# Shaping an antibody against a cold-shock protein

A lone tryptophan sits on a strand of the target, a cold-shock protein from Pseudomonadota. With a nearby isoleucine and phenylalanine, it forms a hydrophobic patch bordered by charged and polar side chains. The binder is an antibody Fv whose chains, VH and VL, are each numbered sequentially.

Target sequence: MTGTGTTKWYNMHKGIGFITHDGSKEDVIVRLATLHAAGLAQLAEGQRLEFEARMGSQGLEAIMVRPI

Starting design: VH: EVQLVQSGAEVKKPGSSVKVSCKASGYTFKLEFISWVRQAPGQGLEWMGEILPPDDQAYYAQKFQGRVTITADESTSTAYMELSSLRSEDTAVYYCARNDQKSSTFDYWGQGTLVTVSS VL: NFMLTQPHSVSESPGKTVTISCTRSSGSITSSYVQWYQQRPGSAPTTVIYRNSNRPSGVPDRFSGSIDSSSNSASLTISGLKTEDEADYYCQSFDYSLDAYVFGGGTKLTVL

A model of the two together, with the target as the first chain:
């Protein structure tokens, strides 16, 4: 899955959060390692992102993000 | 409406284990942490740990590390807390609560499960 | 790690105002949000204040929360006390060094 979405919430202390995909309305896990690869330390609620996601063992997860 | 419904009261012997269930409804289960909080008779609230349902890692209070296991089953929208090597000091009401990430509060609580540990 | 210290009990008459303190033992009270819970006998706790000063829907505006950085404390203030406000009250915060939630010891409010 690729596209744009909005951060639903991100817990900076646990290094985990969710992005809602604009088109499908699916909720996608985002982890700190993916944010760090994009030069980000955290996400604010409502932060707009372009992202790529893949199905993992724990559901749909972002593997790349970029602020827009 | 958000609801958390817990399993019934238990009477246990010292050295045994207990597993309490917490069935969630009225929201998207994977999106919020489920915390476990206990309260001994006449005492205050004590946080035990929490899990985000899709995560394979739970978070535990140091006091309970090694004795508590918290799990979640997304297919049944149910969280579990298992406490092993029970002692009389573990007699308490055990609550599950939703830890709402947007408000930073335990905004919905289960009805509580009384676990009595006696010889 | 830190503790949250509350008075063991407070009492006040109907119609009056009470303030329940919650003092953080180490590190700043402003380092994380403070929540307040009400617990009536035999019931689960319910949130009355979240993120220092916000009320959930359905909580009367006579409940208010505040932070005092100079005394390193949070306060729950209940004005226009009603007999139904008689309950135990807990403050709660997060300890980032332990990745753990910390509850205060609780305060029994008696409305006489």
């Amino acid at each position: 899955m690729t596209g744009t979405g909005t951060t639903k919430w991100y817990n900076m202390h646990k290094g985990i959060g969710f992005i809602t995909h604009d088109g499908s309305k699916e909720d996608v896990i985002v982890r700190l390692a993916t944010l760090h690869a994009a030069g980000l330390a955290q996400l604010a609620e409502g932060q707009r992102l372009e992202f790529e996601a893949r199905m993992g063992s724990q559901g749909l997860e972002a593997i790349m993000v970029r602020p827009i | 409406e958000v609801q958390l419904v817990q399993s019934g009261a238990e009477v246990k012997k010292p050295g045994s284990s207990v597993k309490v269930s917490c069935k969630a409804s009225g929201y998207t289960f994977k999106l919020e942490f489920i915390s476990w909080v206990r309260q001994a008779p006449g005492q205050g609230l004590e946080w035990m740990g929490e899990i985000l349902p899709p995560d394979d890692q739970a978070y535990y209070a140091q006091k309970f590390q090694g004795r508590v296991t918290i799990t979640a089953d997304e297919s049944t929208s149910t969280a579990y807390m298992e406490l092993s090597s029970l002692r009389s000091e573990d007699t308490a009401v055990y609550y599950c609560a939703r830890n709402d990430q947007k408000s930073s509060t335990f905004d919905y609580w289960g009805q509580g499960t009384l676990v009595t540990v006696s010889s | 790690n830190f503790m949250l210290t509350q008075p063991h009990s407070v009492s006040e008459s109907p119609g009056k105002t009470v303030t329940i303190s919650c003092t953080r033992s180490s590190g700043s009270i402003t380092s994380s949000y403070v929540q307040w819970y009400q617990q009536r006998p035999g019931s689960a706790p319910t949130t009355v204040i979240y993120r220092n000063s916000n009320r959930p829907s359905g909580v009367p505006d006579r409940f208010s929360g505040s932070i005092d950085s100079s005394s390193n404390s949070a306060s729950l203030t209940i004005s226009g006390l009603k007999t139904e406000d008689e309950a135990d009250y807990y403050c709660q915060s997060f300890d980032y060094s332990l990745d753990a939630y910390v509850f205060g010891g609780g305060t029994k409010l008696t409305v006489l």

Every effect described here rests on how a model judges the interface, so structures and outcomes alike are computed rather than measured.

At the start, VH L31, F33, L52 and Q101 surround the tryptophan, target W9. VH E50, D55 and K102 form salt bridges with target K14, R31 and E45, respectively. Each trial edits the current lead, the best design up to that point.

## VL S32E

VL S32, in CDR-L1, has no lasting contact with the target. What happens when it becomes glutamate?

The design is more likely to bind, by the model, and becomes the current lead. VL E32 hydrogen-bonds to target H13, probably because the longer side chain spans a gap that serine cannot. Elsewhere, VL F94 settles against H13 and VH L52 reaches target F18.

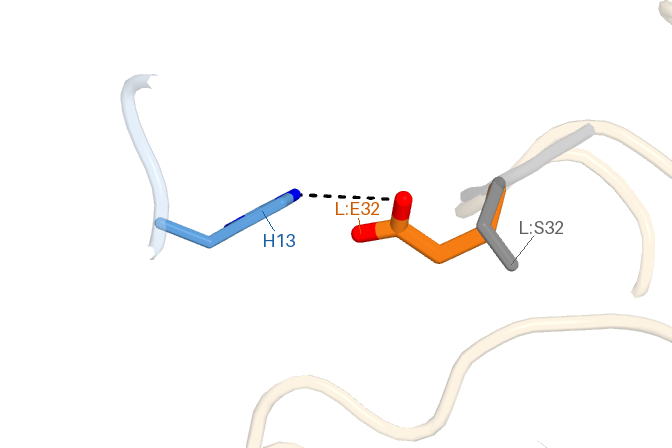
VL S32E beside target H13, with the old side chain gray, the new one orange and the target blue. These views use one predicted model apiece and draw its polar contacts as dashes; a bond that most other predictions lack is treated as absent in the text.

## VH K30D

In CDR-H1, VH K30 lies against target F18 and hydrogen-bonds to the backbone of target D27. How does aspartate fare in its place?

It is predicted to impair binding, so lysine stays. Aspartate only grazes F18, and the hydrogen bond is gone. It is probably too short, and its charge may sit poorly near D27.

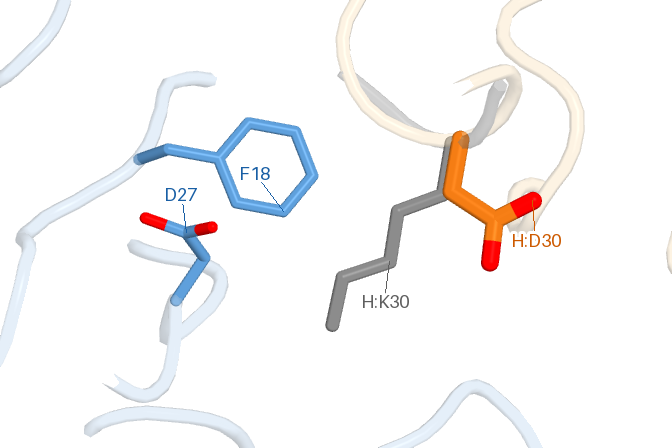
VH K30D with target F18 and D27.

## VH S103E

VH S103 belongs to CDR-H3 but does not steadily touch the target. What does glutamate do here?

Predicted binding is about the same, and the edit is left behind. The glutamate finds no partner either, which suggests that extra length and charge matter little with nothing in reach.

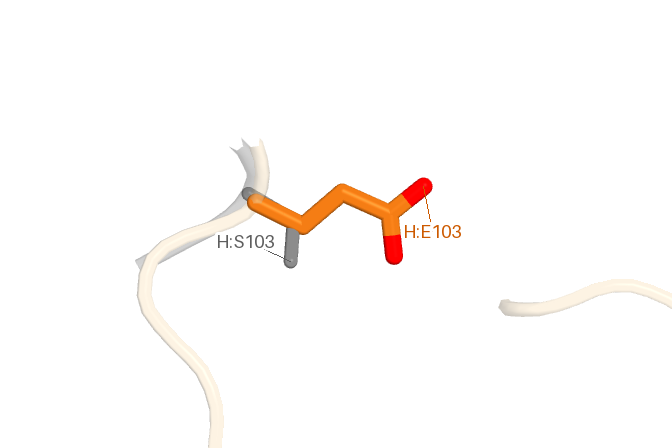
VH S103E, with no target residue close enough to draw.

## VH K30R

The current lead still has VH K30 against target F18 and bonded to the backbone of target D27. What if arginine takes over?

By the model, binding becomes more likely, and the edit joins the current lead. Arginine exchanges those contacts for a hydrogen bond to the backbone of target Q58. It keeps the positive charge, while its longer reach and additional hydrogen-bond donors may suit that loop.

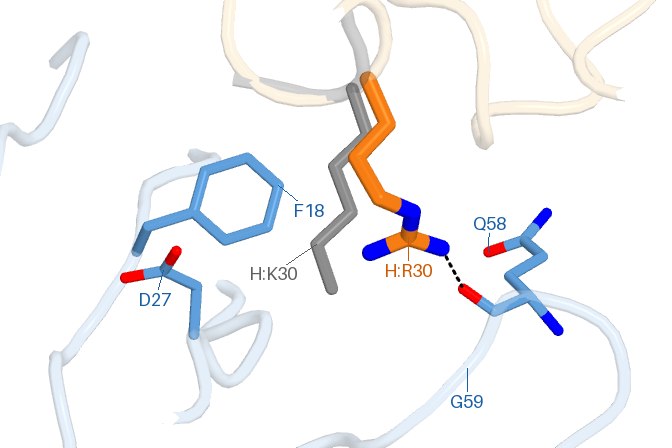
VH K30R with target F18, D27, Q58 and G59.

## VH R30H/VL E32N

VH R30 bonds to the backbone of target Q58, and VL E32 to target H13. What follows when they become histidine and asparagine, respectively?

The pair is predicted to impair binding severely and is dropped. VH H30 rests against target F18 and D27 and hydrogen-bonds to D27, while VL N32 merely brushes H13. The new contacts apparently cannot replace the lost bonds, though neither edit can be blamed alone.

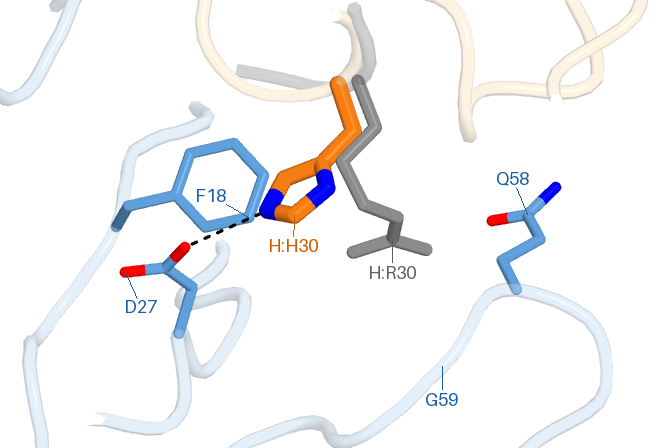
VH R30H with target F18, D27, Q58 and G59.

## VH L52A/P54A

In CDR-H2, VH L52 covers target W9, I16 and F18, while VH P54 leans on target I29 and bonds through its backbone to target Q58. How does the design respond to alanine at both?

It is less likely to bind, by the model, so the current lead stands. VH A52 has no lasting contact and VH A54 touches F18 instead. VH D55 picks up I16 and VH K102 picks up W9. Poorer cover of the hydrophobic patch is a plausible cause, but losing proline's rigidity may also contribute.

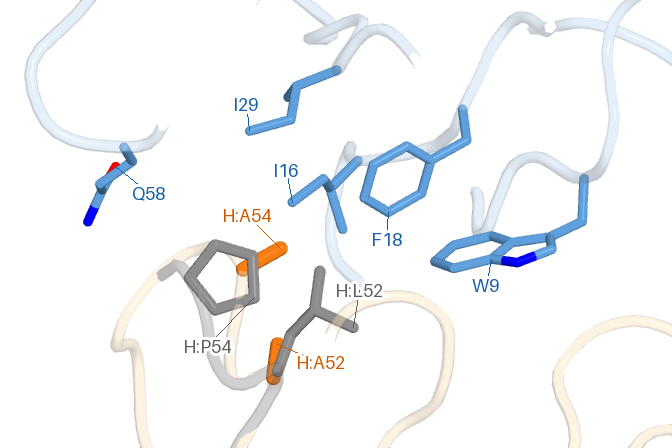
VH L52A/P54A with target W9, I16, F18, I29 and Q58.

## VH D100N/VL Y96V

VH D100, in CDR-H3, has no steady partner on the target, and VL Y96, in CDR-L3, rests on target H13. What comes of asparagine at the first and valine at the second?

Together they are predicted to improve binding, and both enter the current lead. VH N100 still lacks a partner and VL V96 only skims H13, but VL D99 gains a salt bridge with target K14. A smaller neighbor or one less negative charge might let that bridge form, although the trial cannot separate the two edits.

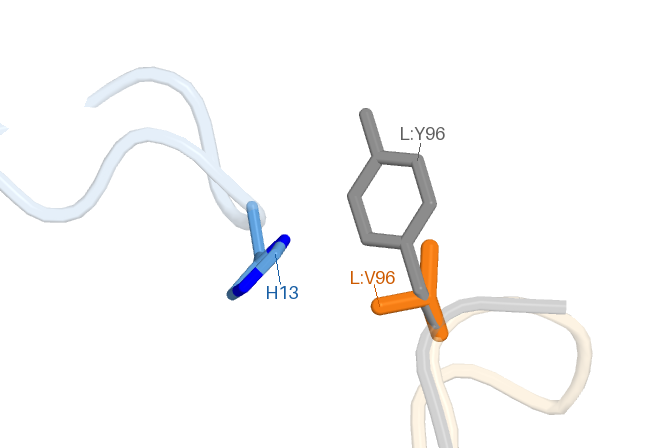
VL Y96V with target H13.

## VH L31P

VH L31, in CDR-H1, nestles among target K8, F18 and D27, and its backbone hydrogen-bonds to target W9. What does proline make of this spot?

The model rates binding less likely, and leucine is retained. Proline preserves the K8 and F18 contacts and the bond to W9 but loses D27, while VH R30 now touches F18. The compact ring probably fills the space less well and may constrain the loop.

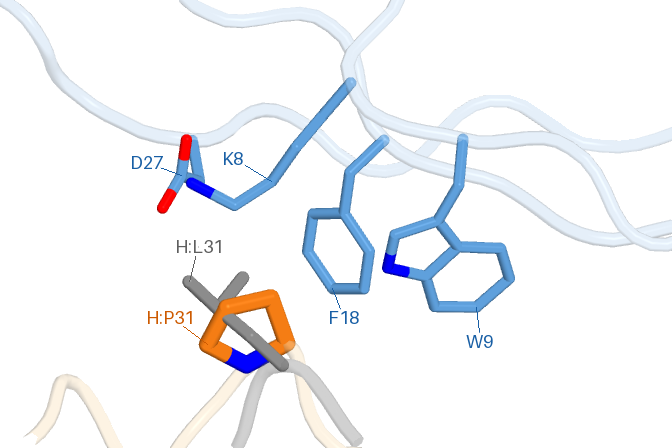
VH L31P with target K8, W9, F18 and D27.

## VH D56N

VH D56, in CDR-H2, hydrogen-bonds to target Q58. Does neutral asparagine change the picture?

The prediction hardly moves, and aspartate stays. Asparagine keeps only a faint contact with Q58, so this particular hydrogen bond seems to contribute little.

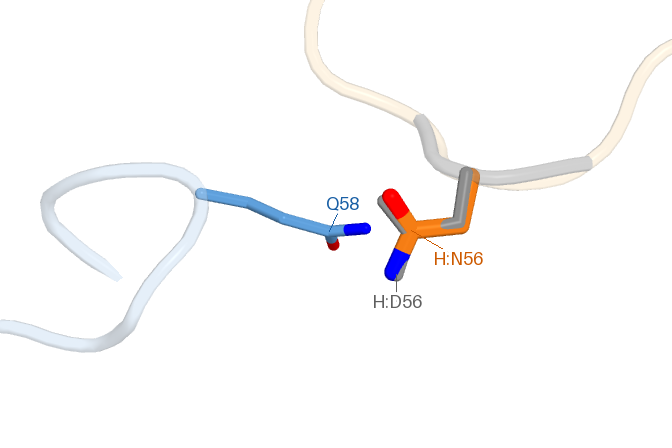
VH D56N with target Q58.

## VH R30L

VH R30 donates a hydrogen bond to the backbone of target Q58, close to the hydrophobic patch. How does leucine compare?

This variant is far less likely to bind, by the model, and is set aside. Leucine's side chain cannot hydrogen-bond and scarcely reaches target F18. Taken together, the variants here suggest a preference for a long, positively charged donor that can reach the target's backbone.

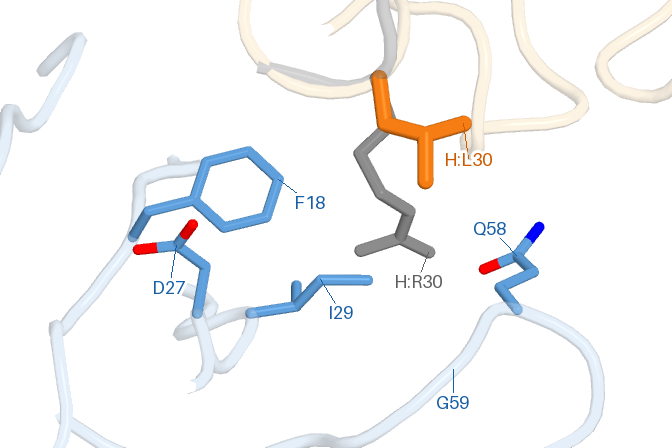
VH R30L with target F18, D27, I29, Q58 and G59.

## VH K102N

VH K102, in CDR-H3, lies along target K8 and E45 and forms a salt bridge with the latter. What is the effect of asparagine?

Predicted binding holds roughly level, and the current lead keeps lysine. Asparagine hydrogen-bonds to E45 and the backbone of K8, and sits against target W9 and E45. These contacts plausibly compensate for the salt bridge.

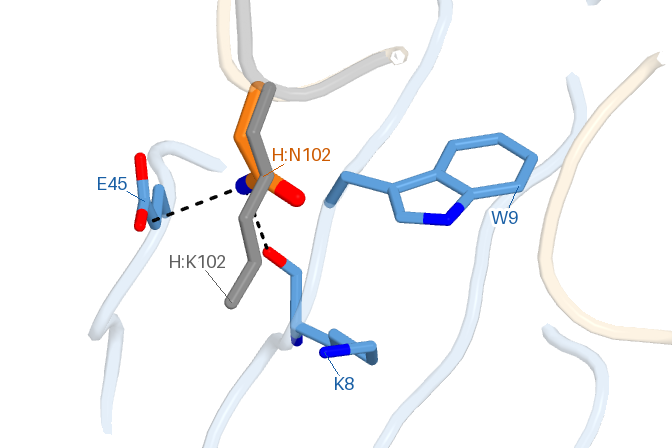
VH K102N with target K8, W9 and E45.

## VH D55V/VL E32D

VH D55, in CDR-H2, pairs with target R31, and VL E32 bonds to target H13. Where do valine and aspartate, respectively, leave the design?

It is about as likely to bind as before, by the model, and neither edit is kept. VH V55 lightly touches target I16, R31 and Q58, and VL D32 just reaches H13. The contacts do not explain why losing both polar links costs so little.

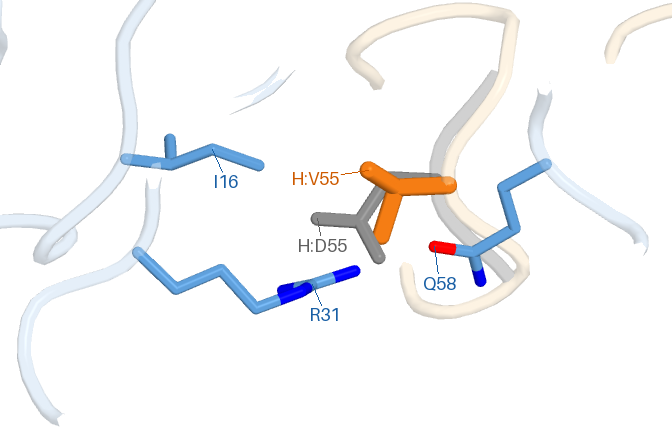
VH D55V with target I16, R31 and Q58.

## VH Y59D/VL V96M

VH Y59, in CDR-H2, presses against target K14, while VL V96 skims target H13. What if the first becomes aspartate and the second methionine?

The model sees little difference, so the current lead is unchanged. VH D59 stays against K14 and forms a salt bridge with it, and VL M96 rests on H13. However, VL D99 loses its own bridge to K14, so one charge pair may simply replace another.

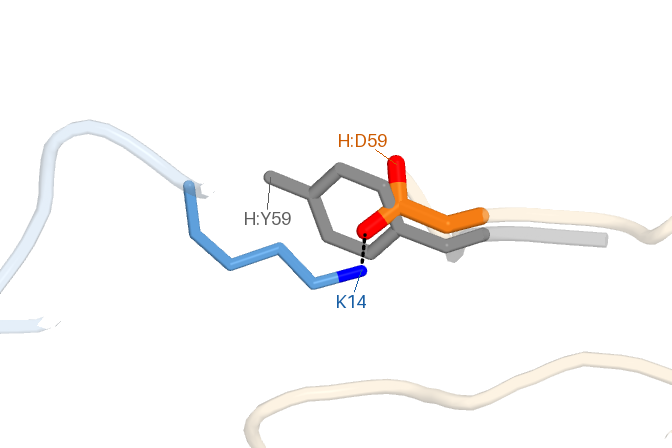
VH Y59D with target K14.

## VH L52M

VH L52 spans target W9, I16 and F18. How does methionine, another hydrophobic residue, perform there?

It is predicted to impair binding and is not adopted. Methionine touches the same residues, so the contacts alone give no explanation. Branched leucine may fit more snugly, or give up less flexibility on settling into place.

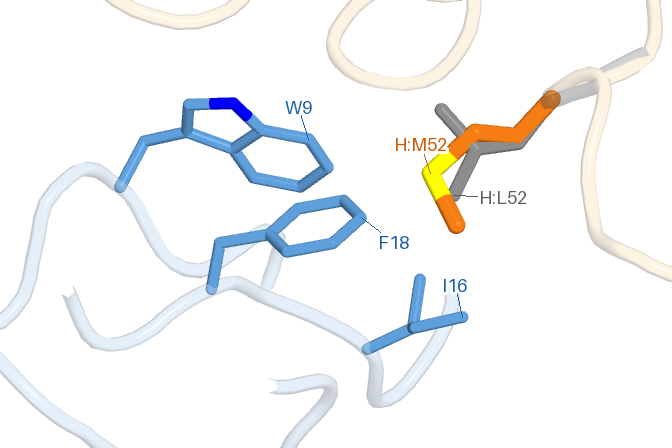
VH L52M with target W9, I16 and F18.

## VH L52H

With VH L52 still over target W9, I16 and F18, what does a histidine ring do in its place?

Binding becomes far less likely, by the model, and leucine remains. Histidine meets I16 and F18 but loses W9, which VH K102 now touches. A flat, polar ring is probably a poor match for this hydrophobic surface.

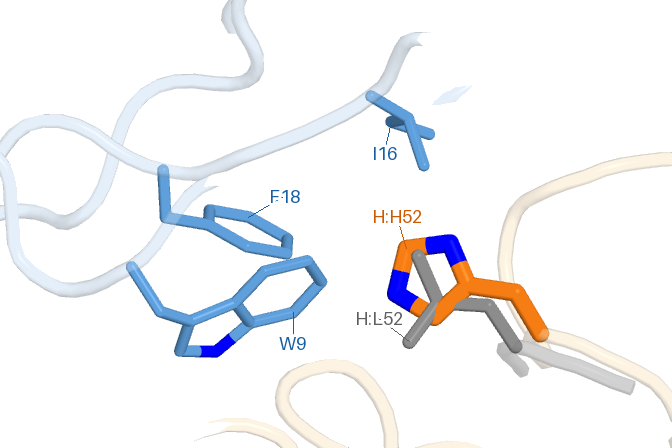
VH L52H with target W9, I16 and F18.

## The overall best design and what the target wants

The best design carries VH K30R/D100N and VL S32E/Y96V. By the model, it is far more likely to bind than the start, and its interface is predicted with confidence.

Final design: VH: EVQLVQSGAEVKKPGSSVKVSCKASGYTFRLEFISWVRQAPGQGLEWMGEILPPDDQAYYAQKFQGRVTITADESTSTAYMELSSLRSEDTAVYYCARNNQKSSTFDYWGQGTLVTVSS VL: NFMLTQPHSVSESPGKTVTISCTRSSGSITSEYVQWYQQRPGSAPTTVIYRNSNRPSGVPDRFSGSIDSSSNSASLTISGLKTEDEADYYCQSFDVSLDAYVFGGGTKLTVL

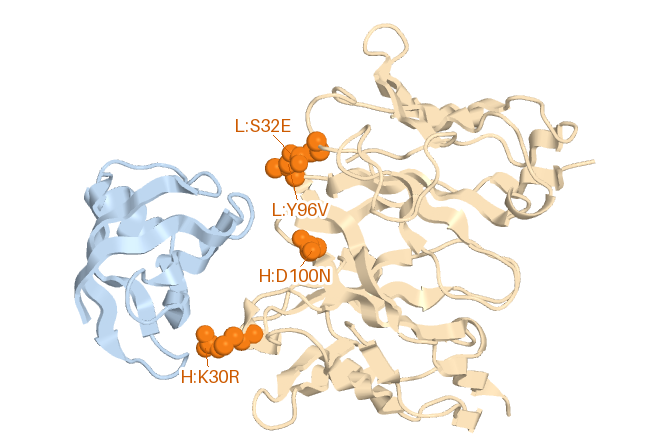
The whole final complex, with the target pale blue, the binder pale orange and the side chains that differ from the start as orange spheres.

The predictions favor close hydrophobic cover of target W9, I16 and F18, with leucine at both VH 31 and VH 52. Beside that patch, they favor arginine at VH 30, reaching the backbone of target Q58. VH F33, E50 and Q101 also contact the target but remain untested.

At target H13 and K14, the predictions favor acidic partners: glutamate over serine at VL 32, and possibly the bridge from VL D99 that accompanies VH D100N/VL Y96V. They are more tolerant at VH 56, 102 and 103 and, within the pairs tried, at VH 55 and 59.

By the same predictions, the things to avoid are acidic or hydrophobic replacements at VH 30, proline at VH 31, a polar ring or more flexible chain at VH 52, and the pairs VH L52A/P54A and VH R30H/VL E32N.